# Nanobody design against the sulfur carrier protein CysO

A phenylalanine in a short helix is the landmark of this site on CysO, an archaeal sulfur carrier protein. An arginine sits next to it, and the surrounding loops carry several aspartates. The binder is a nanobody (VHH), numbered sequentially along its chain rather than by an antibody scheme.

Target sequence: MVIVRLATPLRKFSGGKPEIKTEGSTVREVIDNIEAKSPGFADKILDDSDIKQFINIFHNNEDIRFQKGIDTEIKPDDVLSILPAVSGG

Starting nanobody: QVQLQESGGGLVQAGGSLRLSCAASGTDSIFKIMGWYRQAPGKERELVAGILSDGYTNYADSVKSRFTISRDNAKNTVYLQMNSLKPEDTAVYYCAAGRSRSRIGDYWGQGTQVTVSS

Modelled complex:
Amino acid sequence: MVIVRLATPLRKFSGGKPEIKTEGSTVREVIDNIEAKSPGFADKILDDSDIKQFINIFHNNEDIRFQKGIDTEIKPDDVLSILPAVSGG
Amino acid sequence: QVQLQESGGGLVQAGGSLRLSCAASGTDSIFKIMGWYRQAPGKERELVAGILSDGYTNYADSVKSRFTISRDNAKNTVYLQMNSLKPEDTAVYYCAAGRSRSRIGDYWGQGTQVTVSS
């Protein structure tokens, strides 16, 4: 099971909880599994199967952009954090 | 064709400093994402530091506060300032770049050896 931490604007997809556990061996699979249980999740964080510019995703405290992006591999008990980026550059 | 060329590696005493450079050729466009990775013998390649064209950076915990990544967008060049070097930093250092900010790794350099002696 993967621990998924959601920033406050996304917690309607976790029943209001700051984190949930789900299955998945990649970031893509985790997102798909959350979407299956809570429709509309993917629309908030993806744009045509890629992560939206205003969304940061961290796998074990490292930005997935510097790993394999949405195809980043995830092991059991790993932590995924999904939050909006701060505005500006 | 795009090529990445690392420079600045070498042998240094523990506690010393090195500055790595990686210059891109074969393209007029800036890369959205650049970074440094390292691989020690018998170990998997790992992220050292990454940087986006807007200045956002991400560091491995093991190098935080000792290493600084920077870039010159006009020259399509990324730098790694390595201070307070330890023998554990010994590795081949690779430059990587990507055209999309979503994922690094479209292009890789050949690597430069950094050796830190005690």

At the start, the binder's I33, L47, L52, Y56, N58 and I104 gather around that phenylalanine, the target's F66. Each step mutates the parent sequence, meaning the best design so far. All structures are computed, and each effect comes from comparing predicted interfaces, not from measurement.

## 1. R101Y

With R101Y applied, binding to the target is presumably reduced. In the parent, this CDR3 arginine hydrogen-bonds through its backbone to the target's R65, placing two positive charges close together. Tyrosine removes that pairing, yet the variant has no reliable pose, and the contacts do not explain why.

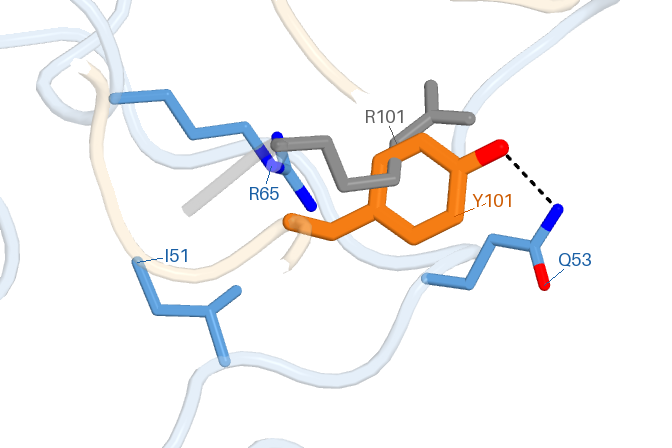
R101Y near the target's I51, Q53 and R65, with the old side chain gray, the new one orange and target residues blue. Only one of the repeated predictions is pictured each time, with dashes for its possible hydrogen bonds; the description keeps to bonds found in a majority of the models.

## 2. G50D and N58Y

As for G50D and N58Y, the binder is predicted to end up binding far worse. Both lie in CDR2, where G50 grazes the target's F66, and N58 rests against that ring while hydrogen-bonding to the target's D63 backbone. No dependable pose emerges. A charge beside the ring or extra bulk could each be responsible.

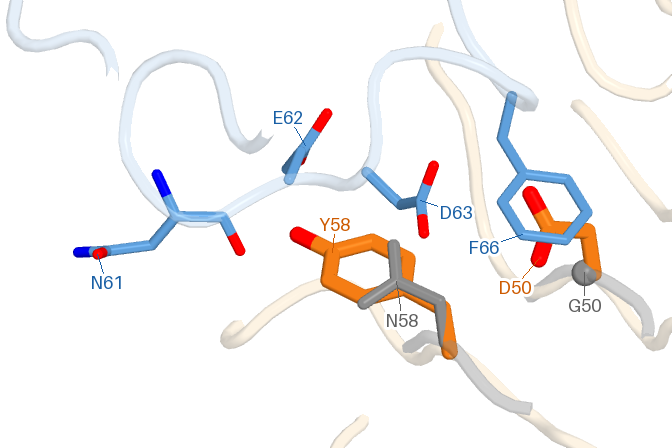
G50D and N58Y laid onto the parent's pose, near the target's N61, E62, D63 and F66.

## 3. I104L

Predicted consequence of I104L: greatly weakened binding. I104 in CDR3 lies against the target's F66 and forms a backbone-to-backbone hydrogen bond with R65. Leucine is equally large and similarly hydrophobic, but the complex is no longer placed with confidence, suggesting that isoleucine's exact shape matters.

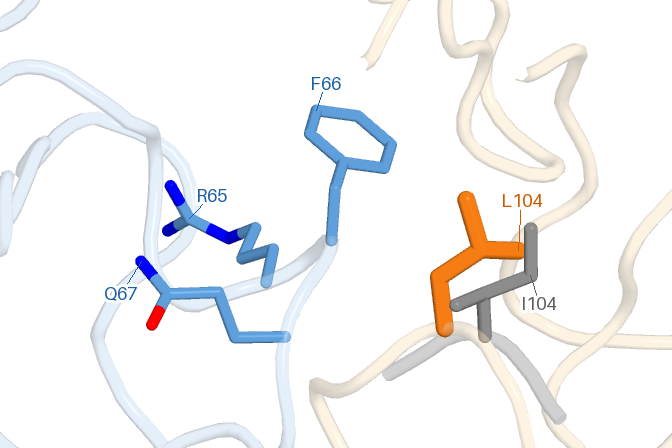
I104L beside the target's R65, F66 and Q67.

## 4. I51M and Y56D

With I51M and Y56D applied, binding is presumably much reduced. In CDR2, the binder's I51 only brushes the target's F66, whereas Y56 packs against F66 and D63 and hydrogen-bonds to the latter. The variant lacks a convincing pose. Aspartate may be repelled by the target's D63, though its effect cannot be separated from the methionine's.

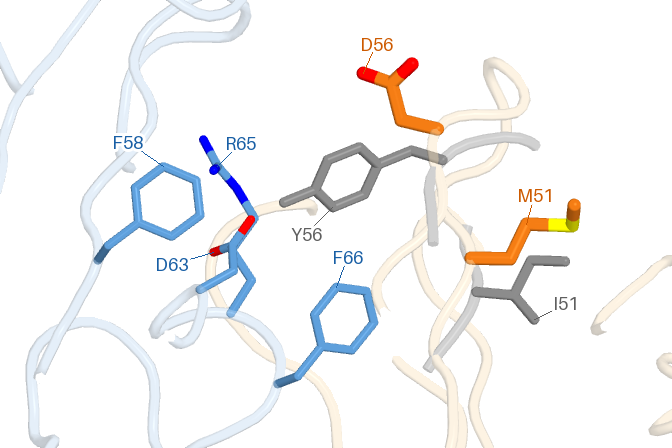
I51M and Y56D with the target's F58, D63, R65 and F66.

## 5. N58F

As for N58F, the binder is expected to bind far worse. Phenylalanine might seem a natural partner for the target's F66, but no trustworthy pose results. The ring is probably too large for the space that the binder's N58 fills, and its side chain cannot hydrogen-bond to the target's D63 backbone.

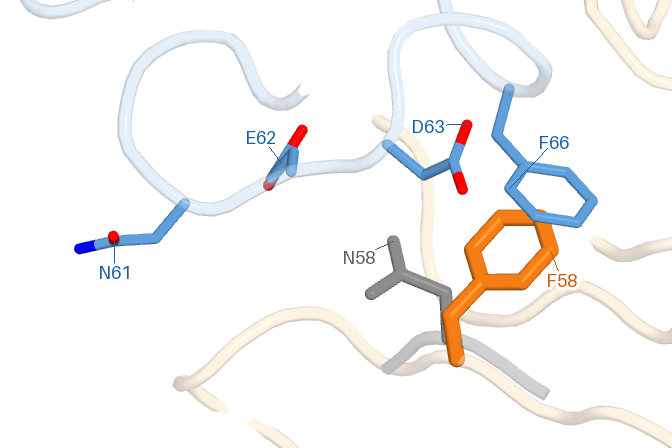
N58F laid onto the parent's pose, near the target's N61, E62, D63 and F66.

## 6. I104T

Modelled consequence of I104T: sharply weakened binding. Threonine branches at the same carbon as isoleucine but is smaller and polar, and it leaves the pose uncertain. Taken with step 3, this suggests that the target's F66 needs both the shape and the hydrophobic surface of isoleucine.

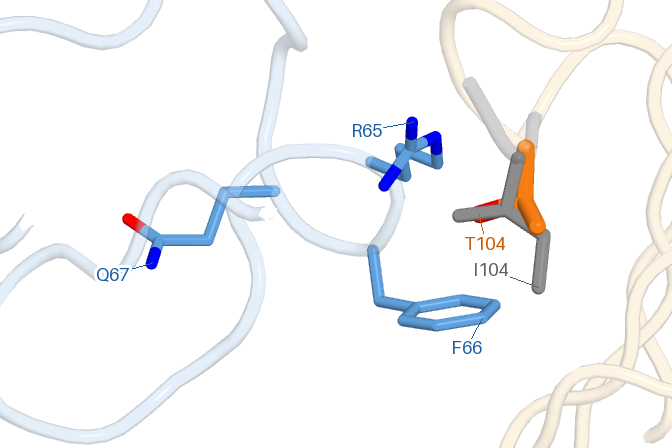
I104T beside the target's R65, F66 and Q67.

## 7. R103D

With R103D applied, predicted binding is greatly reduced. R103 in CDR3 lies along the target's K68 and G69, hydrogen-bonds to the K68 backbone and forms a salt bridge with D71. Aspartate gives no reliable pose, perhaps because it covers little of this surface and brings a negative charge toward the target's D71.

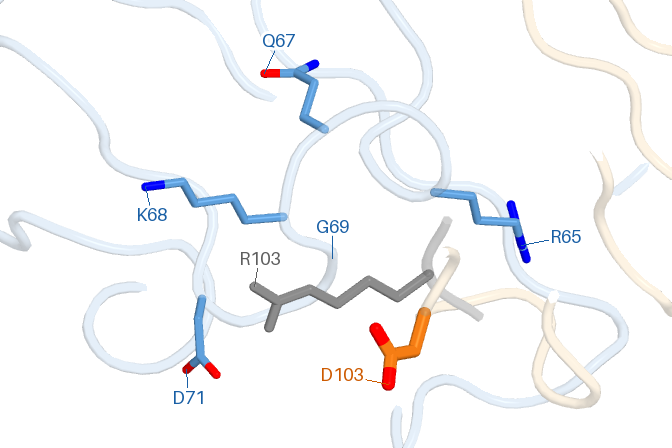
R103D with the target's R65, Q67, K68, G69 and D71.

## 8. I33H

As for I33H, the modelled binder ends up binding far worse. I33 in CDR1 packs against the target's R65 and F66. With histidine the binder finds no settled position, plausibly because a flat, polar ring is a poor substitute in this nonpolar contact.

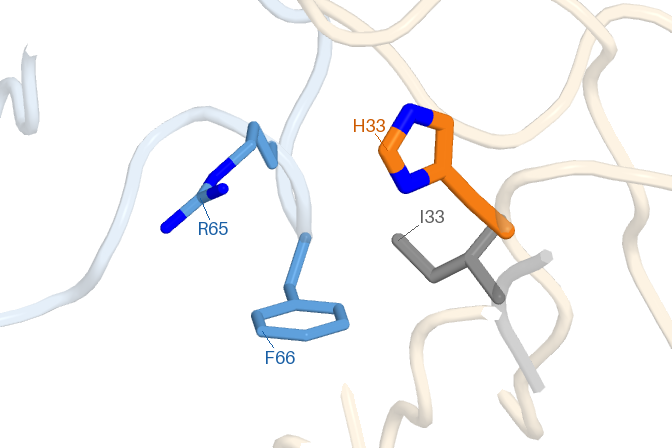
I33H next to the target's R65 and F66.

## 9. Y56R and R101Y

Predicted consequence of Y56R and R101Y: strengthened binding. The binder's position 56 gives up its contacts with the target's D63 and F66. As arginine, it hydrogen-bonds to the target's N56 and Q53 backbone and packs against A85, although it lies near the like-charged R65.

The binder's Y101 keeps the backbone bond to the target's R65 and adds packing and a hydrogen bond with Q53. The binder's S102 also gains a bond to the target's I51 backbone. Since R101Y alone fared worse, the gain appears to need R56, whether by itself or in partnership with the tyrosine. Both mutations enter the parent sequence.

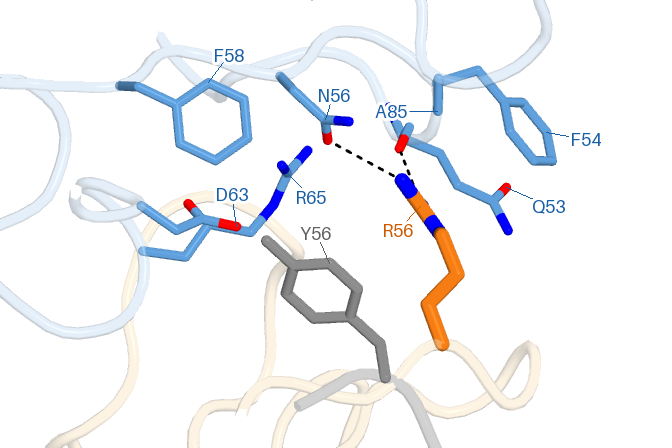
Y56R with the target's Q53, F54, N56, F58, D63, R65 and A85.

## 10. L52A and Y101L

With L52A and Y101L applied, binding is presumably much reduced, and the pose becomes unreliable. Alanine trims the CDR2 side chain that touches the target's F66, while leucine removes the ring and hydroxyl available to the target's Q53. Either loss could account for the result.

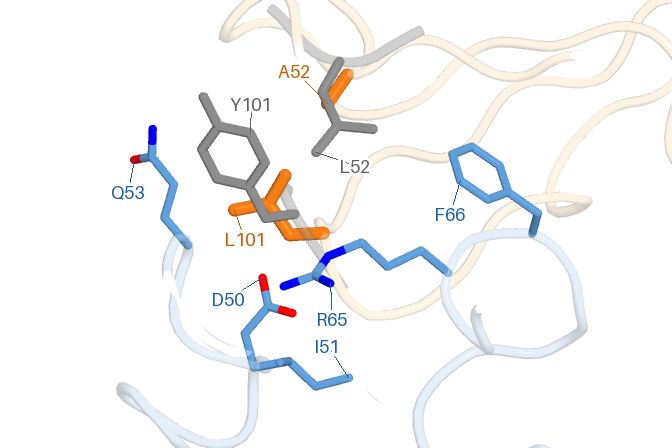
L52A and Y101L with the target's D50, I51, Q53, R65 and F66.

## 11. S102N

As for S102N, the binder is predicted to bind better. Serine at this CDR3 position hydrogen-bonds to the target's D50 and I51 backbone. Asparagine instead reaches the backbone of the target's I70, while the binder's backbone at 101 and 102 bonds to D50. The longer side chain seems to help link two target loops. S102N is carried forward.

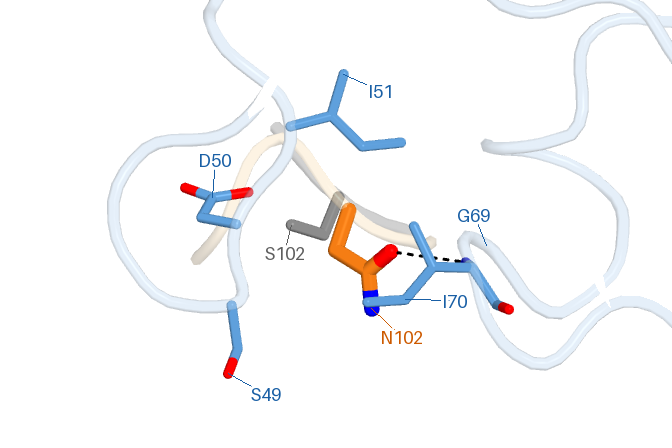
S102N among the target's S49, D50, I51, G69 and I70.

## 12. N102Q

Expected consequence of N102Q: weakened binding. Glutamine packs against the target's D50 and bonds to the I51 backbone instead of I70. The binder also loses both backbone bonds to D50 and the bond from its D54 to the target's Q53. One extra methylene apparently puts the amide out of register.

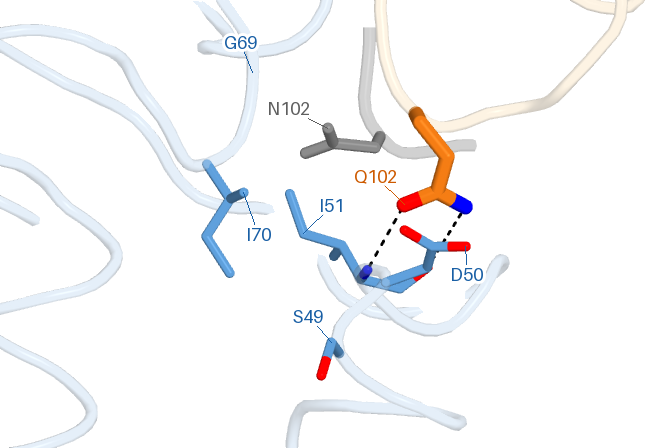
N102Q among the target's S49, D50, I51, G69 and I70.

## 13. I104P

With I104P applied, modelled binding is greatly reduced, with no credible pose. Proline lacks a backbone NH and constrains the loop, so it may disrupt both the backbone pairing with the target's R65 and the fit against F66.

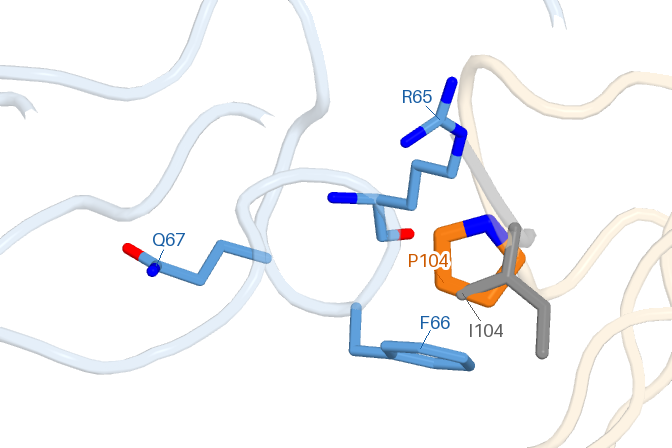
I104P beside the target's R65, F66 and Q67.

## 14. N58D

As for N58D, the binder is expected to end up binding worse. Asparagine and aspartate both pack against the target's F66, so the contacts alone do not explain the drop. A negative charge beside that ring and near the target's D63 is a plausible cost.

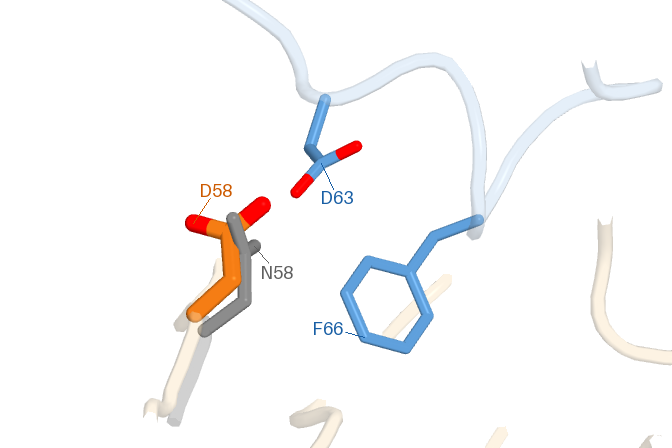
N58D near the target's D63 and F66.

## 15. R103Y

Predicted consequence of R103Y: strengthened binding. Tyrosine gives up arginine's hydrogen bond to the target's K68 backbone but packs against both Q67 and K68. The target's D50 changes partners, losing the backbone bonds from binder residues 101 and 102 and gaining packing and a hydrogen bond from S100. A broad, neutral ring may suit the end of the helix better than either charge tried here. R103Y joins the parent sequence.

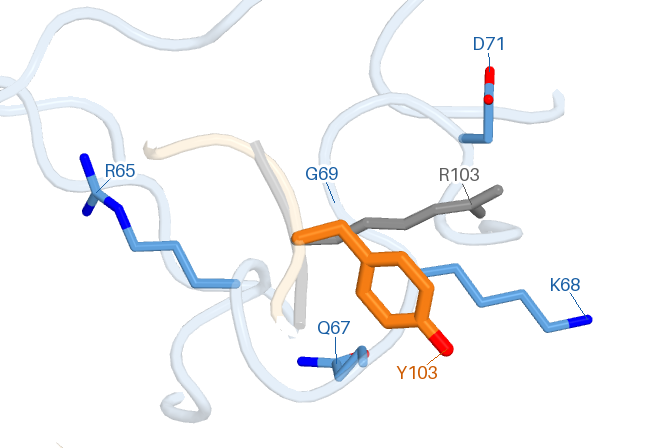
R103Y with the target's R65, Q67, K68, G69 and D71.

## 16. N58P and Y101E

With N58P and Y101E applied, binding is presumably much reduced. Proline still touches the target's F66, and the binder's L52 gains contact with it. Glutamate retains the backbone bond to the target's R65 and still rests on Q53, but no longer hydrogen-bonds to it.

The binder's D54 and R56 lose their bonds to Q53 too, and S100 loses its bond to the target's D50, while N102 gains one to the target's I51 backbone. The thinner polar network probably explains the decline, though neither mutation can be singled out.

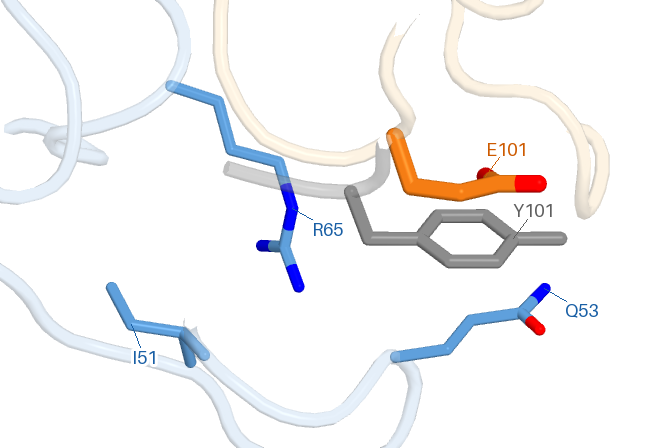
Y101E near the target's I51, Q53 and R65.

## 17. N102G

As for N102G, the modelled binder ends up binding worse. Asparagine sits against the target's D50, G69 and I70 and bonds to the I70 backbone, whereas glycine only skims the area. The binder's Y103 picks up contact with the target's G69, apparently too little to compensate.

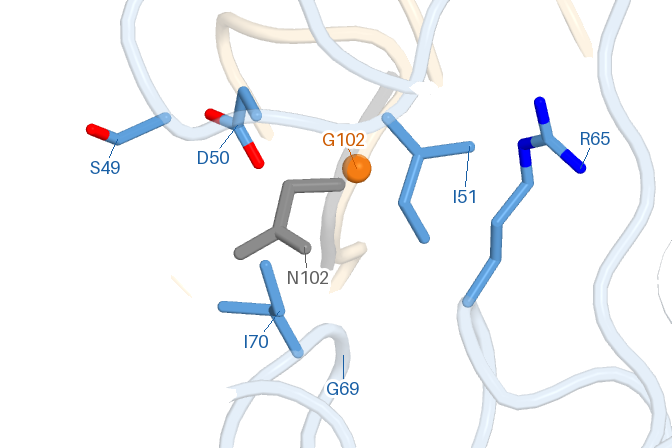
N102G with the target's S49, D50, I51, R65, G69 and I70.

## 18. D54N and I104Y

Computed consequence of D54N and I104Y: greatly weakened binding, without a dependable pose. D54N neutralizes a CDR2 residue that hydrogen-bonds to the target's Q53, and I104Y puts a large ring where isoleucine meets the target's F66. Earlier results at 104 make tyrosine the likelier cause, but this pair does not prove it.

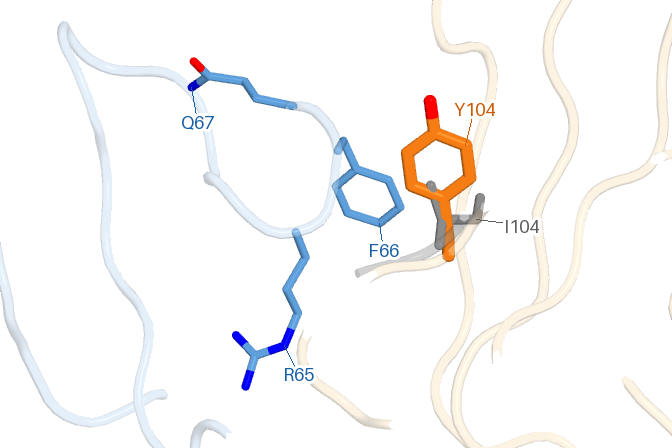
I104Y beside the target's R65, F66 and Q67.

## The resulting design

The best design comes from step 15 and carries Y56R, R101Y, S102N and R103Y. It is predicted to bind far better than the starting nanobody, with a confidently modelled interface.

Final sequence: QVQLQESGGGLVQAGGSLRLSCAASGTDSIFKIMGWYRQAPGKERELVAGILSDGRTNYADSVKSRFTISRDNAKNTVYLQMNSLKPEDTAVYYCAAGRSYNYIGDYWGQGTQVTVSS

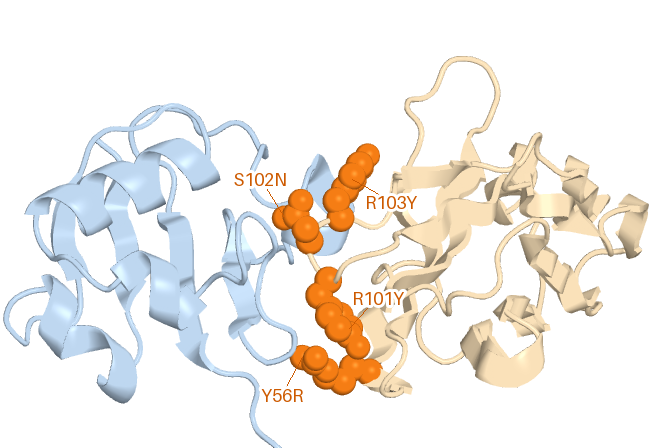
The whole final complex, with the target pale blue, the binder pale orange and side chains that differ from the start as orange spheres.

## What the target wants

The predictions favor a close, largely nonpolar fit around the target's F66, supplied by the binder's I33, L47, N58 and I104, with framework Y37 bonding to the F66 backbone. They favor isoleucine at 33 and especially at 104, where even leucine is costly, and a compact, neutral asparagine at 58. Binder residues 101 and 104 hold the target's R65 through their backbones.

Around this core, the predictions favor a polar network. The binder's D54 and the paired R56 and Y101 converge on the target's Q53, and S100 engages the target's D50. Position 102 does best with asparagine, which reaches the target's I70 backbone, and 103 with a tyrosine lying against the target's Q67 and K68.

The predictions argue against a phenyl ring at binder position 58, aspartate at 58 or 103, a shorter or longer side chain at 102, and replacing I104. They also caution against judging a mutation only in isolation, since Y101 is unfavorable alone yet belongs to the best design alongside R56.